User: The target is a TfoX family protein from Neisseriales: MSRDNGFKEYILNDVLVHLGNIRARAMFSGYGIYWHDAFVALIAEGELYAKANADLKVKYSALGCHPFSYAKSDGKITEMNYMSVDEASLEDPRMIKARFEEALDVALQAPKKPSRKINKKPKLK
The starting design is a 63-residue minibinder: PSEAEKREHLRFALIAFEREARRRGISLEEFMRRNSELVRRLGEAYRRGDLEAMFDIANEVVQ

In silico complex, binder last:
Amino acid sequence: MSRDNGFKEYILNDVLVHLGNIRARAMFSGYGIYWHDAFVALIAEGELYAKANADLKVKYSALGCHPFSYAKSDGKITEMNYMSVDEASLEDPRMIKARFEEALDVALQAPKKPSRKINKKPKLK
Amino acid sequence: PSEAEKREHLRFALIAFEREARRRGISLEEFMRRNSELVRRLGEAYRRGDLEAMFDIANEVVQ
């Protein structure tokens, strides 16, 4: 296995230690991370990435984070819906928990979508 | 699991196939042709929504 076990152990045993129901599993050259049985994050090339929708990508790009991307064999870059996690969040249990709660909301398709929801807000106001 | 989750896990599995194909010096298409049983198993796991099986199948190529 050519995965970065040292970084994975740091993430699981130090950074995420306060979160219950975390599971990691091998994901090719890295690790996938499940929280409450939802795939919310991944470890690749010594970095942690958390699931992010379009709005979160804008937010975290403004904070200097970058998306997880993959170079295809033809040289084209494919960007996935995951954003790197900043150093401050890795070092602050409350920040990392909030970051993972955002990722969990994305993974469960939490209600950031106003359409078709019944009475989520006053109807047609 | 949602269709979006199934598609996402499938995409990660295909990235693994492409990396291994590149390491062997062949195209993804040629890799999949040479490993048709693995591709069949991945398709079956996808259709039944077995997200972890898709990763298990992809991990078989990372040896």
Where do they meet?

Advisor: Binder helices 1 and 3 lie against target strands and loops. The target offers a hydrophobic patch around M27, F28, F39, L42 and M80, bordered by tyrosines and the positive R23, R25 and K51. All structures and outcomes here are predicted from models of the complex, not measured. Each design is compared with the parent, the best one so far.

User: What happens with A16→S, E18→A and A58→D in the binder?

Advisor: The combination is predicted to be deleterious, and the starting design remains the parent. Binder A16 rests on target F28, E18 hydrogen-bonds to target S73, and A58 has no steady partner. The variant has no reliable placement, though removing those hydrogen bonds and adding polarity beside F28 are plausible costs.

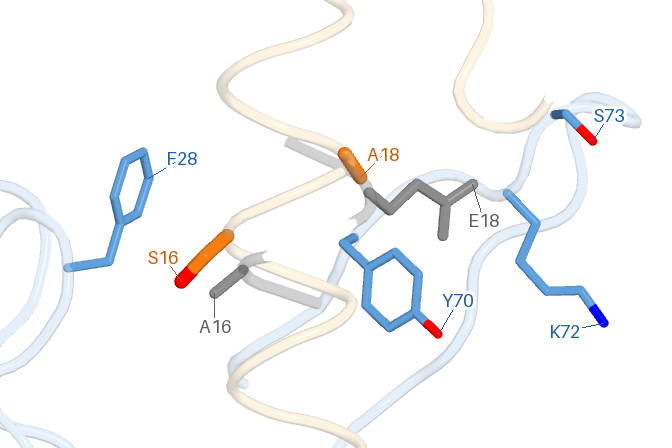
E18→A and A16→S near target F28, K72 and S73, with old side chains gray, new ones orange and target residues blue. Dashes in these pictures mark polar contacts in a single prediction; the text counts only contacts that most of the models share.

User: And R11→Q, A13→L and F55→L?

Advisor: This design is superior by the score and becomes the parent. In helix 1, Q11 keeps the contact with target M80, while L13 reaches target F28, which alanine does not. In helix 3, L55 retains target M27 and exchanges F39 for R25 and Y34. Extra hydrophobic cover on F28 may help, but no replacement is isolated.

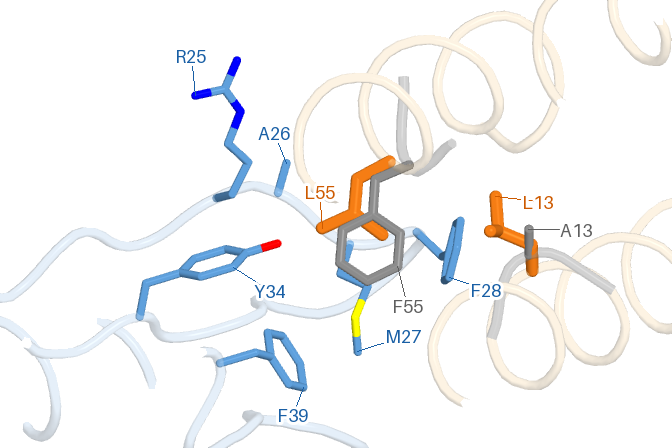
F55→L and A13→L with target R25, M27, F28, Y34 and F39.

User: How about F12→L, R22→E and L55→F?

Advisor: These are computed to be unfavorable, so the parent stays. L12 still sits among target F39, L42, F68 and M80 but misses Y82. E22 loses the arginine's contact with target S73, and F55 trades target R25 and Y34 for F39. Any of these could be responsible.

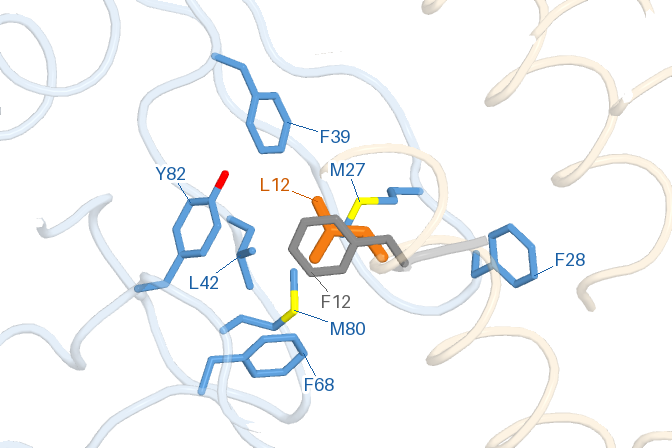
F12→L among target F39, L42, F68, M80 and Y82.

User: What do A16→W and N59→L do?

Advisor: The design is inferior by the score and is dropped. W16 adds contact with target M27 and a hydrogen bond to S29. L59 lies against target A26 and F28, but cannot hydrogen-bond to their backbone as asparagine does. Binder L13 also leaves F28. The added bulk apparently fails to repay these losses.

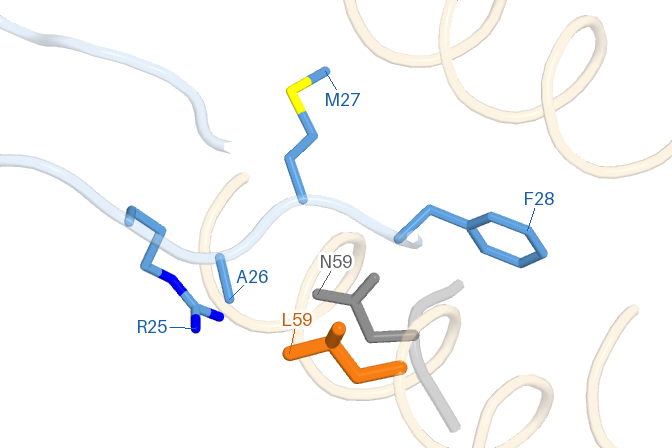
N59→L beside target A26, M27 and F28.

User: What about E5→K, E8→R and A16→S?

Advisor: They are predicted to be strongly deleterious, leaving the parent unchanged. Binder E8 forms a salt bridge with target K51 and a hydrogen bond to Y82, while E5 only grazes K51. No dependable complex emerges. Positive charges near that lysine probably repel it, although serine replacing A16 against target F28 could also contribute.

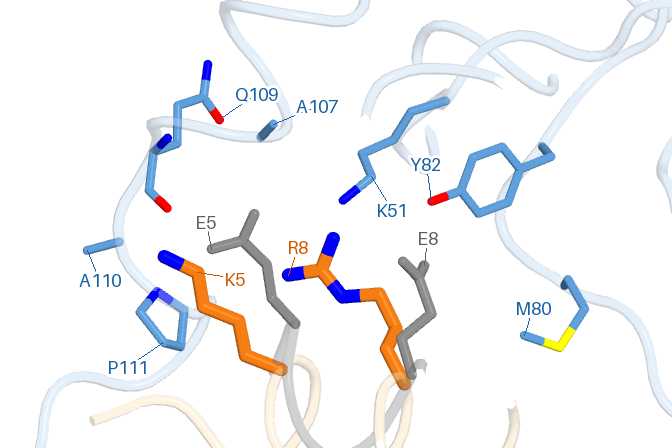
E8→R and E5→K laid onto the parent's pose, near target K51, Y82 and A107.

User: And E5→L, L13→R and L55→V?

Advisor: This set is far inferior by the score and is not kept. In the parent, E5 is peripheral, L13 covers target F28, and L55 meets target R25, M27 and Y34. The variant's position is uncertain. Arginine may suit the aromatic patch poorly, and valine may be too short to substitute for L55.

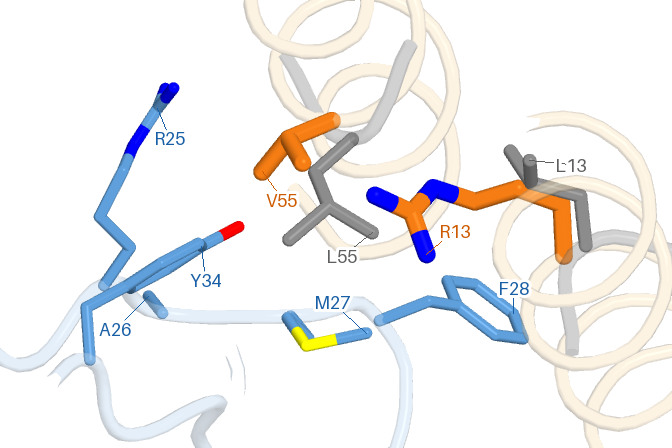
L55→V and L13→R near target R25, M27, F28 and Y34.

User: How do F12→E and I15→L fare?

Advisor: The pair is computed to be highly unfavorable, and the parent stands. Binder F12 occupies the hydrophobic pocket around target F39, L42, F68 and M80, and I15 leans on target Y70. Without a trustworthy pose the cause is an inference, but burying a carboxylate is usually much costlier than exchanging isoleucine for leucine.

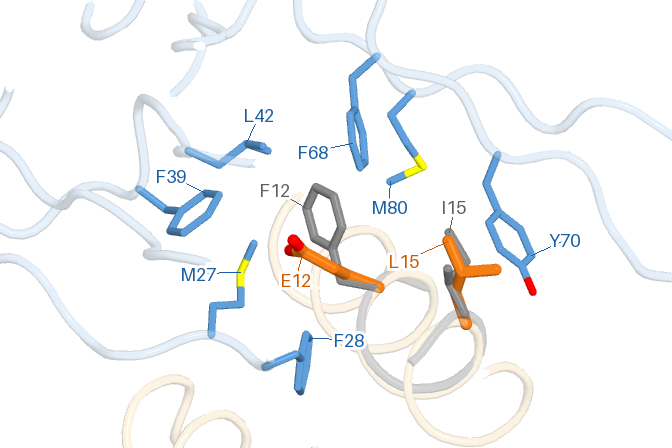
F12→E and I15→L overlaid on the parent's pose, with target F39, L42, F68, Y70 and M80.

User: What about E8→D with F12→L?

Advisor: This design is far superior by the score and becomes the parent. The shorter D8 preserves the salt bridge to target K51 and the hydrogen bond to Y82, and adds contact with M80. L12 fills the pocket without reaching Y82, while binder E5 gains a hydrogen bond to the backbone of target F39.

Shortening both side chains may let helix 1 seat better. F12→L also appears in the earlier unfavorable design with R22→E and L55→F, so its companions evidently matter.

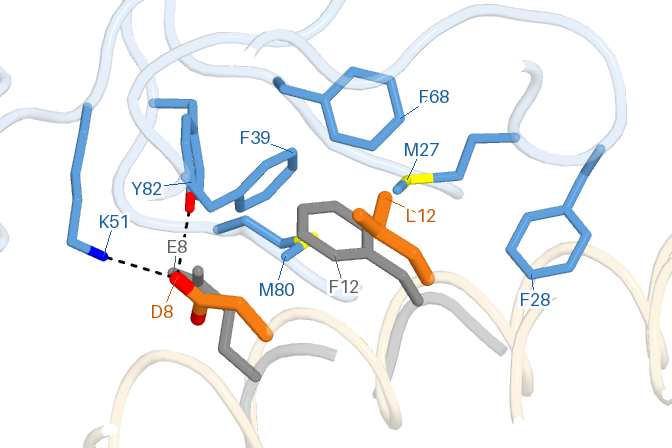
F12→L and E8→D with target F39, K51, F68, M80 and Y82.

User: What comes of L55→Y and D56→K?

Advisor: They are predicted to be deleterious and are discarded. Y55 keeps target M27 and F28 but loses R25. K56 cannot form the aspartate's salt bridge with R25, and binder E52 loses its bridge to that arginine too. This edge of the target seems to prefer acidic partners.

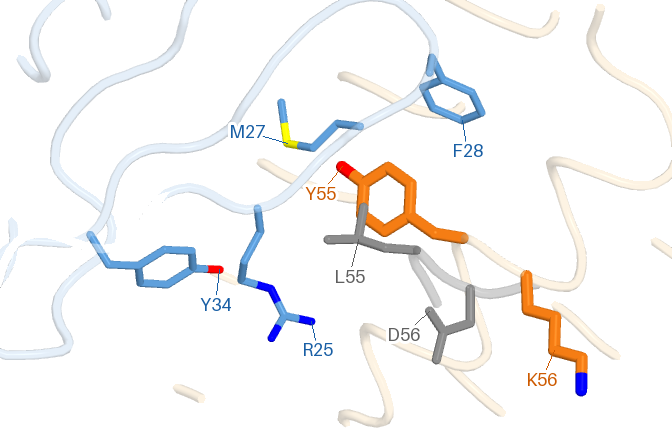
L55→Y and D56→K near target R25, M27 and F28.

User: And I15→V, R19→L and L55→M?

Advisor: The result is far inferior by the score, so the parent is retained. V15 and L19 both still touch target Y70, but the arginine's hydrogen bond to target S29 disappears. M55 exchanges target F28 for F39. The binder shifts and its E5 leaves F39, suggesting a disturbance beyond the replaced positions.

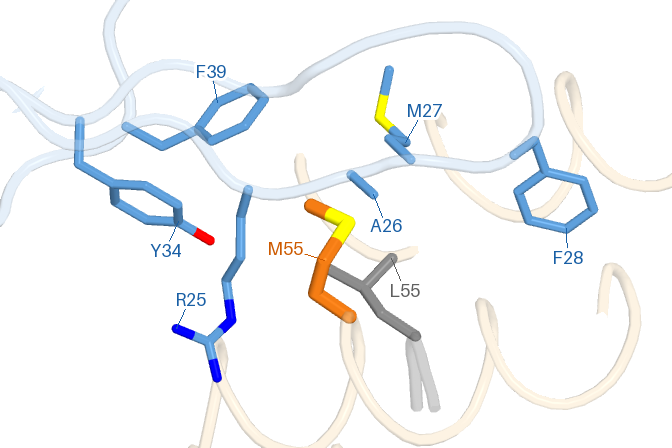
L55→M among target R25, M27, F28 and F39.

User: How about E5→N, L13→V and R22→Q?

Advisor: These are computed to be strongly unfavorable and do not carry forward. Each shorter side chain gives something up: N5 the contact with target F39 and its backbone, V13 the packing against target F28, and Q22 the hydrogen bond to target Y70. Binder L12 also loses target L42 and F68, so reach at the rim may support the center.

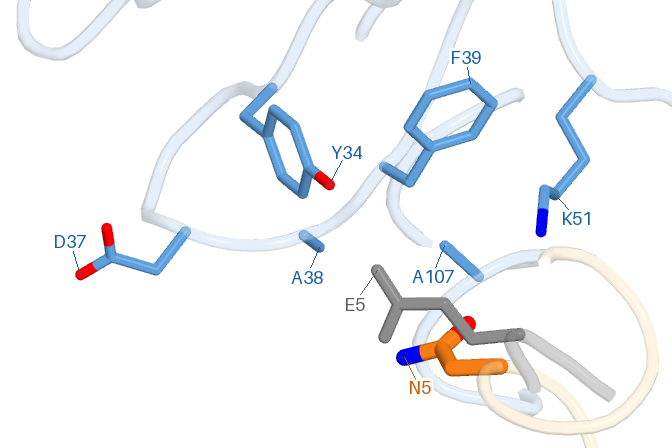
E5→N near target F39, K51 and A107.

User: What happens with L12→A, E18→D and V62→L?

Advisor: The predicted effect is severely deleterious, and the parent holds. No credible arrangement is found. Alanine would leave the pocket around target L42 and F68 underfilled, and aspartate might fall short of E18's hydrogen bonds to target S73. Binder V62 only brushes target F28, so that replacement is harder to judge.

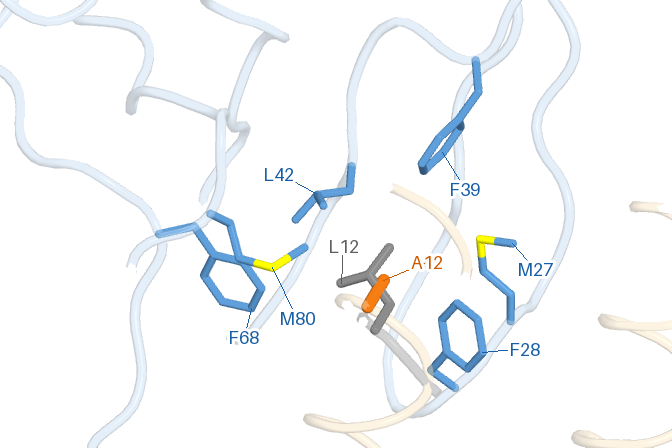
L12→A with target F39, L42, F68 and M80.

User: And E5→I, L13→V and N59→M?

Advisor: This design is much inferior by the score and is set aside. Its placement is unresolved, but isoleucine cannot offer E5's side-chain hydrogen bonding near target F39, and valine may again miss target F28. Binder N59 makes only slight contact with target A26 and F28 in this parent.

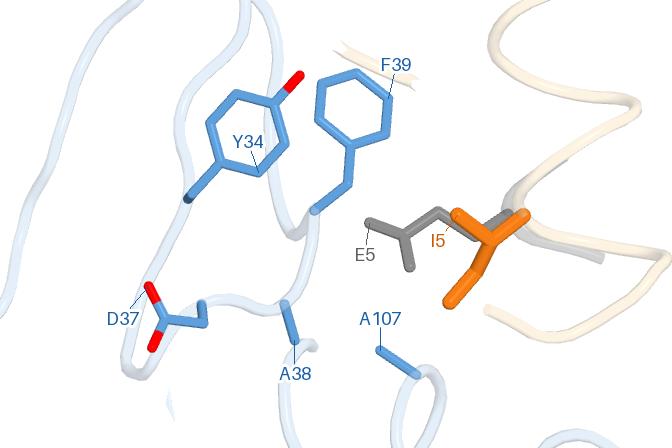
E5→I superposed on the parent's pose, near target Y34, A38 and F39.

User: What do H9→W, L12→F and D56→L give?

Advisor: They are computed to be very unfavorable, so nothing is adopted. W9 keeps the histidine's hydrogen bond to target Y34 and spreads onto R25, M27 and F28. F12 leaves target F39 and reaches M27, F28 and G30, while L56 forfeits the salt bridge to target R25. The pose moves, perhaps because the larger rings cannot fit the parent's arrangement together.

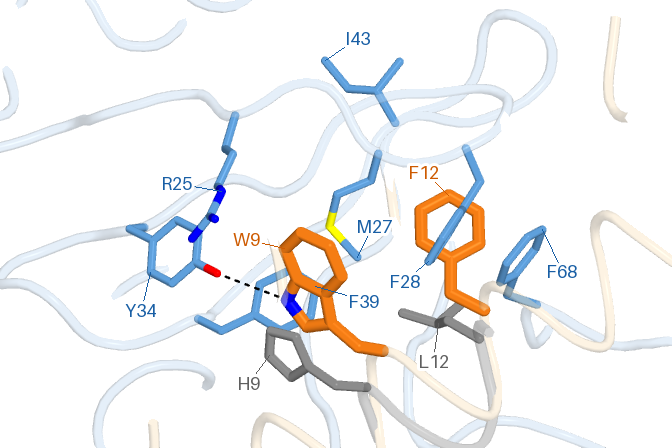
L12→F and H9→W among target M27, F28, Y34, F39 and F68.

User: What about H9→M and L12→S?

Advisor: Together they are predicted to be markedly deleterious, and the parent remains. The model cannot place this binder with confidence. Methionine would give up H9's hydrogen bond to target Y34, and serine would put a small polar group in the hydrophobic pocket that L12 fills.

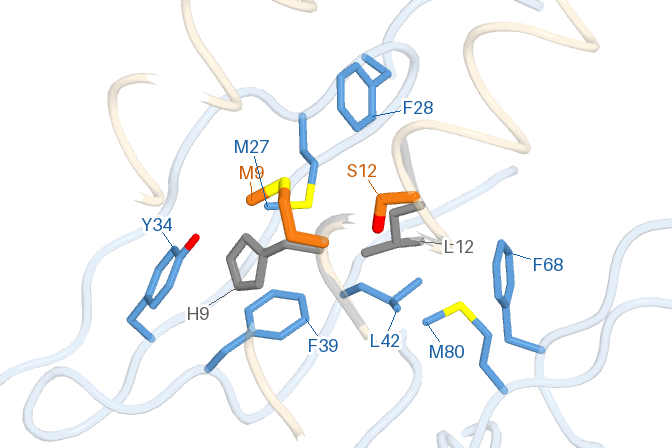
L12→S and H9→M laid onto the parent's pose, with target Y34, F39, L42 and F68.

User: And L12→W with L13→Y?

Advisor: The pair is far inferior by the score and is not taken up. The parent's leucines fit the pocket and the neighboring target F28, whereas the variant has no convincing pose. Both replacements can make hydrophobic contacts, so excess size is a reasonable suspect.

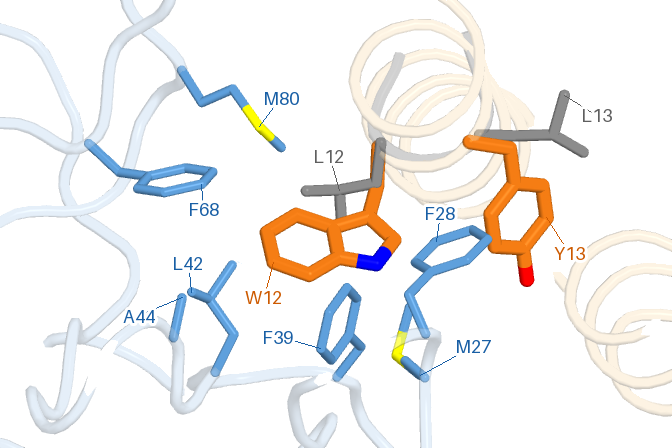
L12→W and L13→Y near target F28, F39, L42 and F68.

User: How do S2→N, A4→P and D8→E do?

Advisor: They are computed to be strongly unfavorable, and the parent is kept. Position 2 stays clear of the target, while P4 newly touches target P111. E8 retains target K51 and Y82 but loses M80, and binder L13, L55 and A58 all leave target F28. This fits a preference for aspartate at 8, though proline could also alter the start of helix 1.

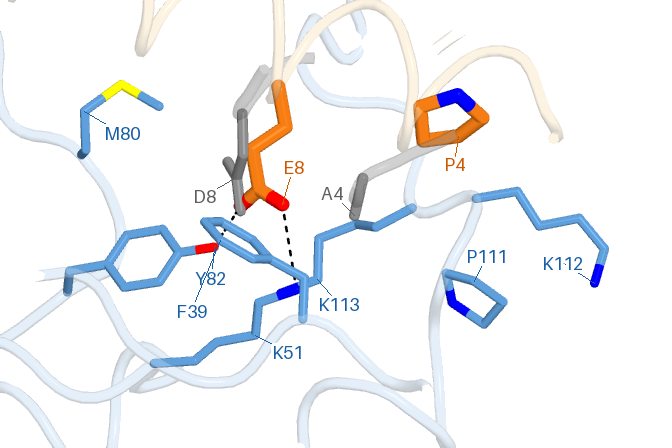
D8→E and A4→P near target K51, M80, Y82 and P111.

User: What about A21→S, M54→V and V61→I?

Advisor: These are predicted to be beneficial, and the design becomes the parent. None of these positions steadily touches the target before or after, so direct contacts do not explain the gain. Elsewhere, binder D8 picks up target F39, and N59 hydrogen-bonds to the backbone of target A26 and meets F28. A subtle adjustment of the helices is possible.

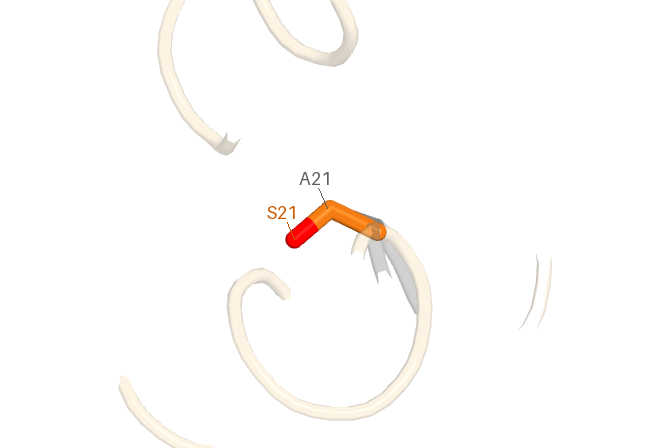
A21→S, with no target residue close enough to be drawn.

User: Which design is best overall, and what does this target want?

Advisor: That latest parent is best, far superior to the start by the score, with a confidently modeled interface. It carries E8→D, R11→Q, F12→L, A13→L, A21→S, M54→V, F55→L and V61→I.

Its sequence is: PSEAEKRDHLQLLLIAFERESRRRGISLEEFMRRNSELVRRLGEAYRRGDLEAVLDIANEIVQ

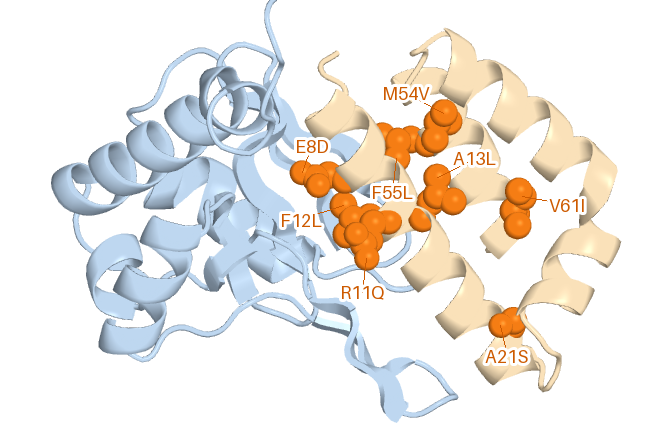
The whole final complex, with the target pale blue, the binder pale orange and side chains differing from the start as orange spheres.

The predictions favor a moderately sized hydrophobic center: binder L12 in the pocket of target F39, L42, F68 and M80, L13 and A16 on target F28, I15 on target Y70, and L55 across target R25, M27 and F28.

Around it they favor matched polar groups: binder D8 for target K51 and Y82, and acidic E52 and D56 for target R25, with E52 also reaching R23. Binder H9 hydrogen-bonds to target Y34, E18 to S73, R22 to Y70, and N59 to the backbone of A26 and F28, while E5 rests on F39.

The predictions discourage positive charge facing target K51 or R25, tiny, polar or oversized residues at binder position 12, and shortening the side chains at 5, 13, 18 and 22. Because replacements are always combined, each single-position preference remains an inference.